# Mutating a nanobody against uroporphyrin-III methyltransferase

The methionine that begins the target chain lies right in the binding site, together with the adjoining strand and a helix at the other end of the sequence. The target is a bacterial uroporphyrin-III methyltransferase, and the binder is a nanobody. All structures and outcomes here are computed predictions, plausible but unverified by measurement.

Target: MEILEKRIYEKAEKEDGFRILVDRLWPRGMKKEDAHIDLWAKEIAPSNELRKSYHGKEIDFEEFNAKYLKELNENPETEAFLNQIKKHKTITLMTCVKDITISEVPVLKVFLIKKLL

Starting nanobody: QVQLQESGGGLVQPGSSLRLSCAASGFTFSKYIMHWVRQAPGKGPEWVSIIFEDGSFTNYATSVKGRFSISRDNPSKTLYLQMNSLRPEDSAVYYCARNEPRKVVLDPELLISKYRGQGTQVTVSS

Here is the predicted structure of the unmutated complex.
């Protein structure tokens, strides 16, 4: 398996494989028919409470990382998500966040590496 | 041109320690996720360990967890594998492997298909 990261506003490419939006909210200004996503995994995205705390700067990235990992481990939808993505050679985790490095994507990537290796 | 060169292998007794090194050149080492992959004779390649670009995340195969430690020194462009409490089943050729840009490769056959060194032999035998 290969794991890629992309902003949803970047051009969709064949090399992306199975395209997964990992934001809880639908991207502003993006029509569903233009998104070219295979899965909107909103149920495994950070909770609204956690997202608001991080976006409102009540917590930093280190604390967000720890709390989101805890949410993923406790989420009953996580196992179904893992089973679905295992079917694919290549997946792309996508977000509308401008700087992917401070989004939920790197946290989810670490989680997936732990579960799939 | 991307070059990776493994060293530090040898013939040792069970319970011994070895430290493998991997010298990198021809690319910006600090921007790439690195792996160790091993291959015993007549077997497929086995993933051993991963380290992120800045060293912030490491992980290990269950068979080596608690005995092996991956590290990197980005200024010297060197990847390391500290191997403690070596066992006969650890005997293999050890490769360092670089990910492709902008993705994480988890398949050990894919990892060693493009950007790997020539390997260093580790033999654990009484």
């Amino acid at each position: 398996m290969e794991i890629l990261e992309k902003r949803i506003y970047e051009k969709a490419e064949k090399e992306d494989g199975f395209r997964i939006l990992v934001d809880r909210l639908w991207p502003r200004g993006m029509k569903k028919e233009d998104a070219h996503i295979d899965l909107w995994a909103k149920e495994i995205a950070p909770s609204n409470e956690l997202r608001k705390s991080y976006h409102g700067k009540e917590i930093d990235f280190e604390e967000f990382n720890a709390k989101y990992l805890k949410e993923l481990n406790e989420n009953p939808e996580t196992e179904a998500f893992l089973n679905q993505i295992k079917k694919h050679k290549t997946i792309t985790l996508m977000t509308c966040v401008k700087d992917i490095t401070i989004s939920e994507v790197p946290v989810l990537k670490v989680f997936l590496i732990k579960k799939l290796l | 041109q991307v070059q990776l060169q493994e060293s530090g292998g040898g013939l040792v007794q069970p319970g011994s320690s070895l430290r493998l090194s991997c010298a990198a050149s021809g690319f910006t080492f600090s921007k790439y996720i690195m792996h160790w992959v091993r291959q015993a004779p007549g077997k497929g390649p086995e993933w051993v360990s991963i380290i992120f670009e800045d060293g912030s995340f490491t992980n290990y195969a269950t068979s080596v967890k608690g005995r092996f430690s991956i590290s990197r020194d980005n200024p010297s462009k060197t990847l390391y594998l500290q191997m403690n409490s070596l066992r006969p089943e650890d005997s293999a050729v050890y490769y360092c492997a670089r990910n492709e840009p902008r993705k994480v490769v988890l398949d050990p056959e894919l990892l060693i298909s493009k950007y790997r060194g020539q390997g260093t032999q580790v033999t654990v035998s009484s």

Numbering is sequential along each chain, and residues belong to the nanobody unless marked as the target's. Initially, CDR3 pairs with the target's N-terminal backbone, CDR2 covers the helix, and framework W47 rests against target L117. Each round mutates the running best.

## Round 1: K to N at position 103, V to W at 104

The predicted change in binding is a large decrease. Beforehand, K103 forms a salt bridge with target E2, while V104 lies against target K109 and I113. The variant cannot be placed reliably, so lost charge and excess bulk are only plausible causes.

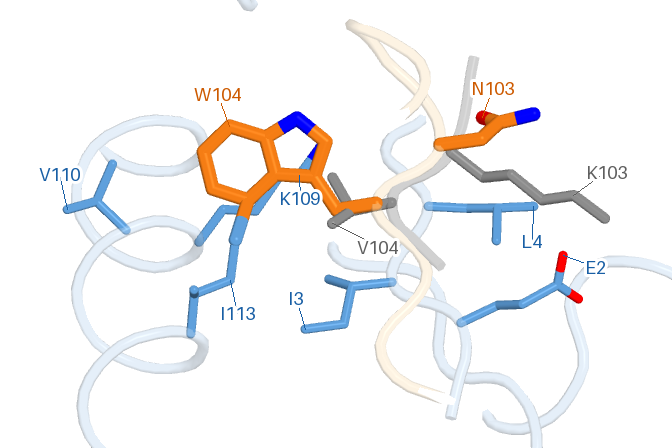
K103N and V104W near target E2, K109 and I113, with old side chains gray, new ones orange and target residues blue. Only one of the repeated predictions is pictured each time, with dashes for its possible hydrogen bonds; the text goes by what most predictions agree on, which may be fewer bonds.

## Round 2: F to G at position 52, V to Y at 104

Following these mutations, the target is predicted to be bound far worse than by the running best. No dependable complex emerges. Glycine removes the ring covering target V110 and I113, and tyrosine may crowd the space valine occupies.

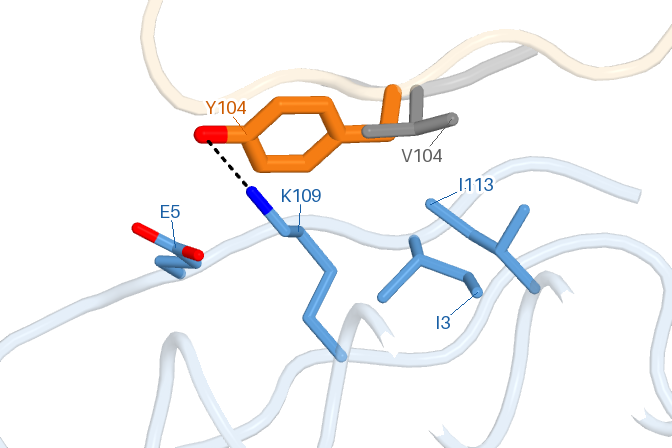
V104Y among target I3, E5, K109 and I113.

## Round 3: N to G at position 59, L to V at 106

With this pair, recognition is expected to deteriorate sharply. N59 only grazes the helix, whereas L106 nestles against target I3 and L117. Shorter valine may reach less of that hydrophobic surface, though the variant's placement is uncertain.

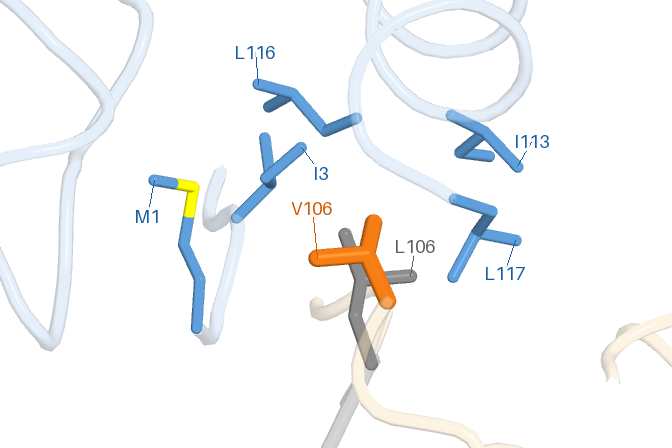
L106V beside target M1, I3 and L117.

## Round 4: F to M at position 57, N to Q at 59

Computed binding is essentially unchanged, and the running best stays. M57 keeps phenylalanine's contacts with target V110 and I113 but loses target K114, which the longer Q59 now engages. The shifts may offset each other.

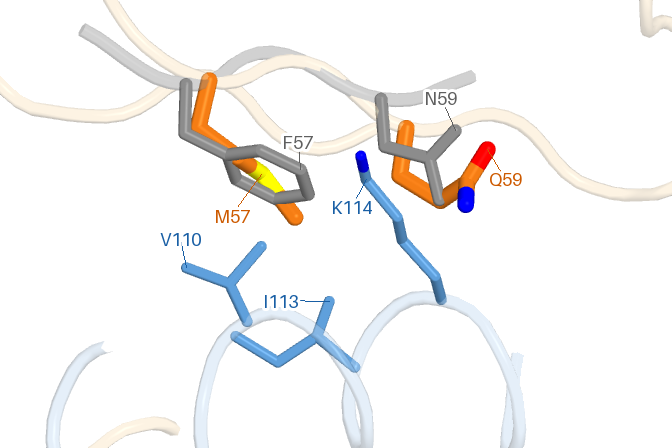
F57M and N59Q with target V110, I113 and K114.

## Round 5: I to D at position 50, N to E at 59

After these mutations, modelled binding is far weaker than the running best's. Both original residues skim target I113, and the variant finds no convincing position. Stripping water from carboxylates beside a hydrophobic patch is probably costly.

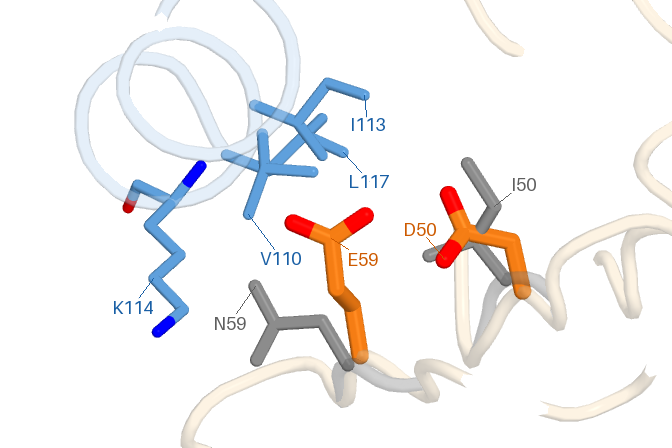
I50D and N59E, overlaid on the earlier design's pose, near target I113, K114 and L117.

## Round 6: K to M at position 103, V to Y at 104

Should both be made, predicted recognition deteriorates greatly. Methionine approximates lysine's shape but cannot form the salt bridge to target E2, and position 104 again takes a large ring. Without a trustworthy complex, either could be responsible.

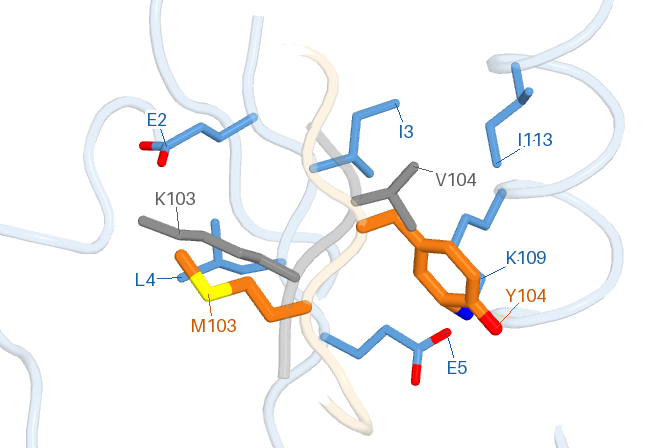
K103M and V104Y near target E2, I3 and I113.

## Round 7: Y to S at position 32, I to A at 33

The prediction is an increase in binding, and both mutations carry forward. Neither CDR1 position touches the target steadily, before or after, but R102 gains a backbone hydrogen bond with target E5. Smaller side chains perhaps let CDR3 settle along the strand.

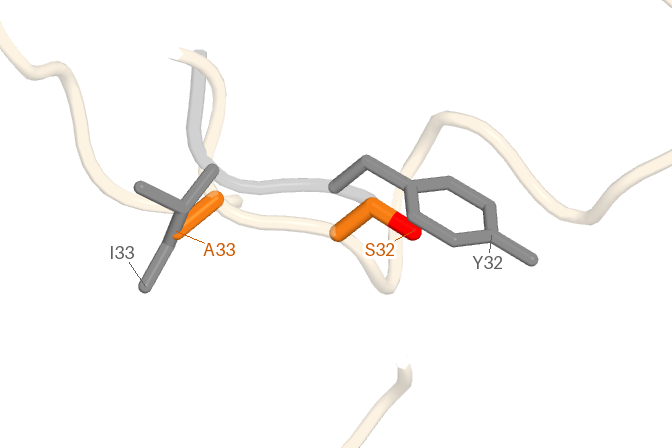
Y32S and I33A, with no target residue close enough to draw.

## Round 8: R to S at position 102, V to F at 104

Following this pair, the target is predicted to be bound worse than by the new running best. S102 loses arginine's backbone bond to target E5 and salt bridge to target E10. F104 keeps its backbone bond to target I3 but leaves target K109. CDR2 also sheds helix contacts, and new contacts from I50 and P101 apparently fail to compensate.

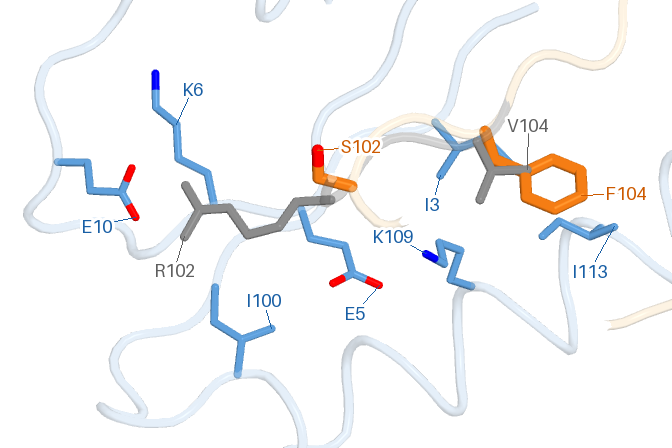
R102S and V104F with target I3, E5, E10 and K109.

## Round 9: F to L at position 52, V to I at 105

With these mutations, recognition is expected to improve, making this the running best. L52 only brushes target K109, V110 and I113, where phenylalanine sits snugly, and I105 meets target E2 as valine does. These contacts do not explain the gain.

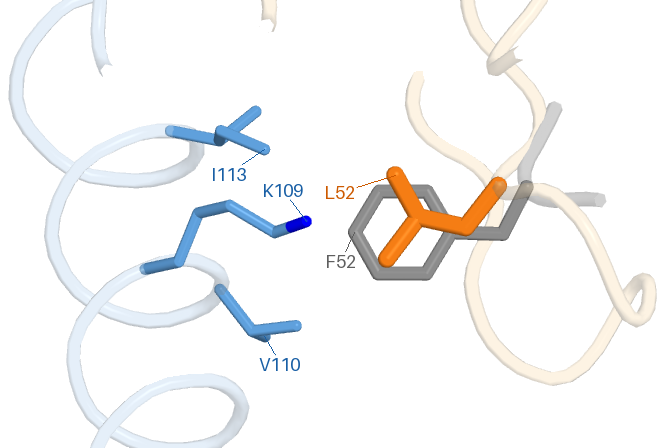
F52L facing target K109, V110 and I113.

## Round 10: F to W at position 57, R to Y at 102

Computed binding shows a large decrease. W57 loses target V110, and Y102 gives up the bonds to target E5 and E10. K103 loses its salt bridge to target E2 and I105 its contact there, suggesting a disturbance that spreads along CDR3.

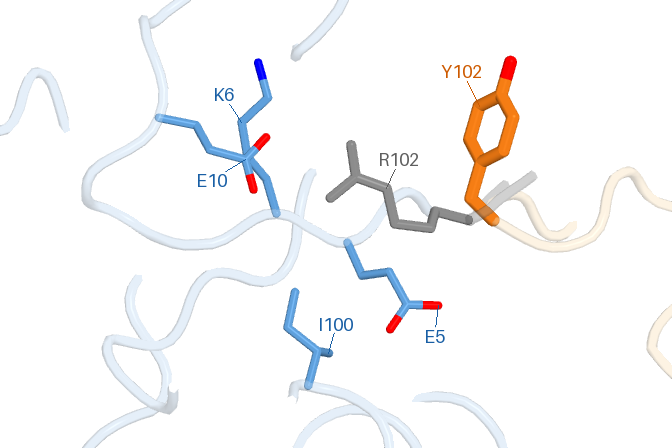
R102Y near target E5, K6, E10 and I100.

## Round 11: L to Y at position 106, L to I at 110

After this pair, predicted binding falls far below the running best's. L106 normally sits among target M1, I3, L116 and L117, while L110 touches target E2. Tyrosine may be too large or polar for that hydrophobic cluster, but the variant's contacts are unresolved.

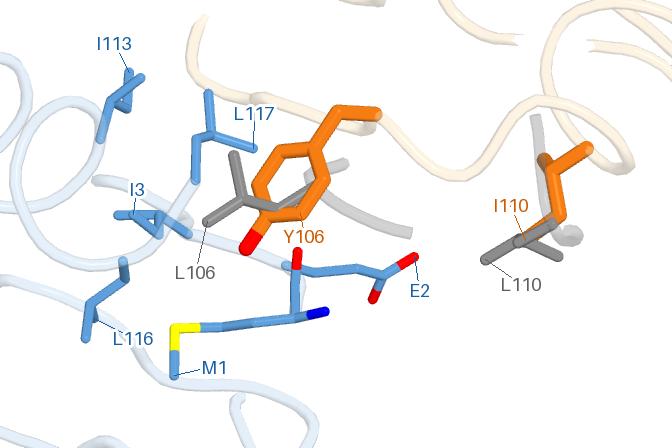
L106Y and L110I with target M1, E2, L116 and L117.

## Round 12: S to H at position 32, L to F at 52

Should both be made, modelled recognition deteriorates steeply. F52 regains close contact with target K109, V110 and I113, while H32, like serine, has no steady partner. The contacts leave the loss unexplained, and closer packing evidently guarantees nothing.

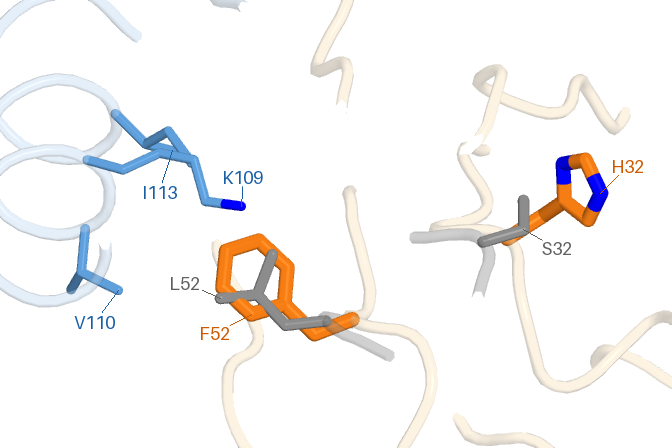
S32H and L52F, with target K109, V110 and I113.

## Round 13: K to F at position 103, V to M at 104

The predicted effect is a large drop in binding. F103 touches target E2 and L4 but forfeits the salt bridge. M104 keeps its backbone bond while trading side-chain contact with target K109 for target I3. Hydrophobic contact may be a poor substitute for the charge pair.

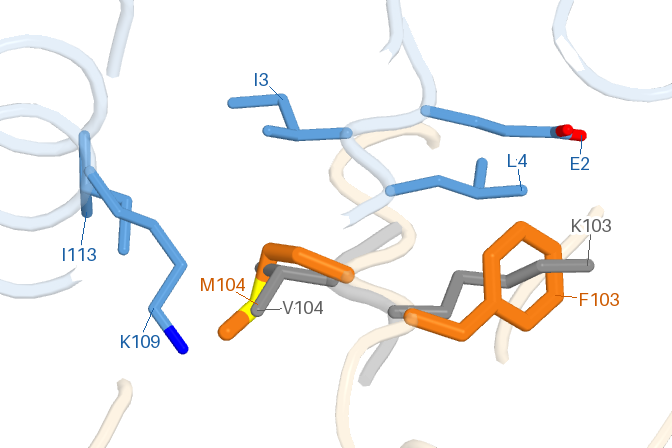
K103F and V104M beside target E2, I3, L4 and K109.

## Round 14: V to Y at position 104, L to V at 106

Following these mutations, the target is expected to be bound far worse than by the running best. Y104 adds a hydrogen bond to target K109 and packing against target I3, but V106 loses target I3 and L116. Both backbone bonds survive, which points toward side-chain fit.

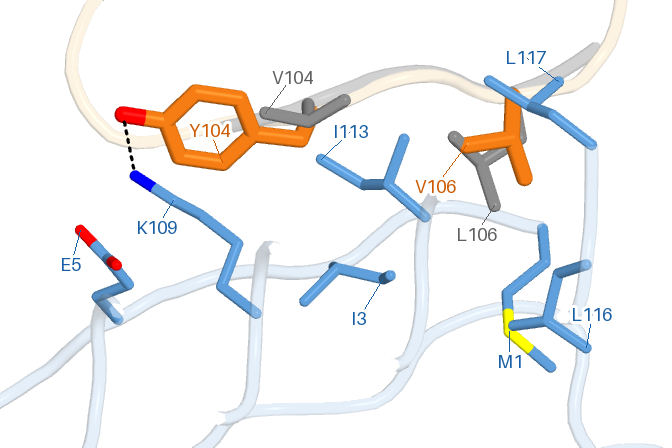
V104Y and L106V among target I3, K109, L116 and L117.

## Round 15: K to V at position 103, V to W at 104

With this pair, predicted recognition worsens greatly. V103 retains target L4 but loses the salt bridge. W104 keeps valine's contacts and adds packing against target I3. L52 gains target V110 while F57 loses target I113, so the bulk may be shifting CDR2.

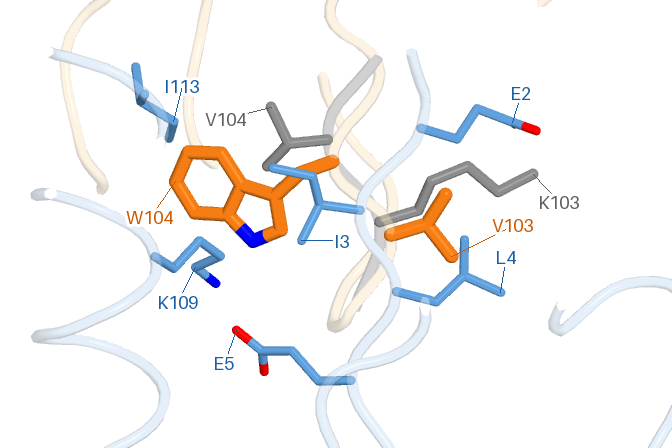
K103V and V104W near target E2, L4 and I113.

## Round 16: K to F at position 103, L to Y at 106

Computed binding decreases sharply, and no reliable arrangement emerges. The likely costs are losing the charge paired with target E2 and crowding leucine's niche beside target L116 and L117.

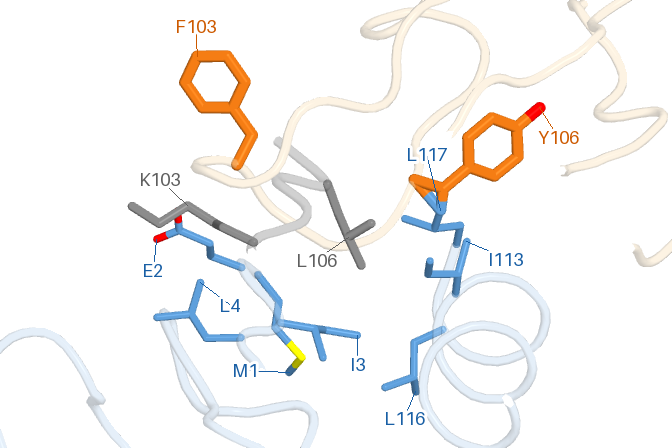
K103F and L106Y with target M1, E2, L116 and L117.

## What this target wants from a binder

The overall best comes from round 9. It carries S32, A33, L52 and I105, and is predicted, with a confidently modelled interface, to bind far better than the start.

Final nanobody: QVQLQESGGGLVQPGSSLRLSCAASGFTFSKSAMHWVRQAPGKGPEWVSIILEDGSFTNYATSVKGRFSISRDNPSKTLYLQMNSLRPEDSAVYYCARNEPRKVILDPELLISKYRGQGTQVTVSS

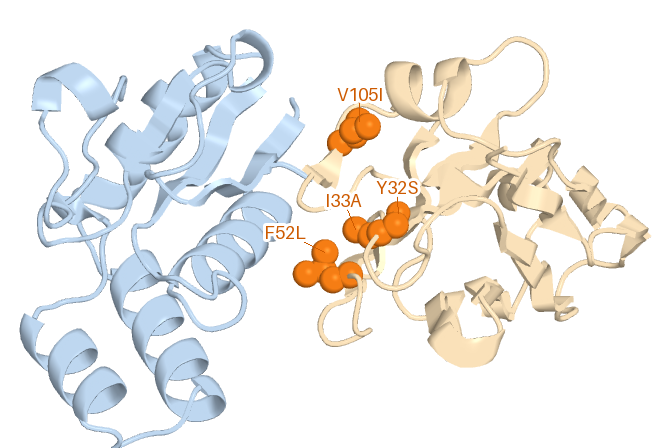
The final complex, with the target pale blue, the nanobody pale orange and side chains that differ from the start as orange spheres.

The predictions favor a CDR3 whose backbone at 102, 104 and 106 pairs with target E5, I3 and M1, respectively. They favor positive R102 and K103 opposite target E10 and E2, compact valine at 104, and leucine at 106 in the hydrophobic cluster. Nonpolar W47, I50 and F57 cover the helix and its end, with methionine tolerated at 57 alongside Q59. Small residues at 32 and 33, and L52 together with I105, are also preferred.

The predictions disfavor variants that enlarge 104, resize 106, remove either positive charge, or put acids at 50 and 59. Because every round changes two positions, each single-residue preference remains an inference.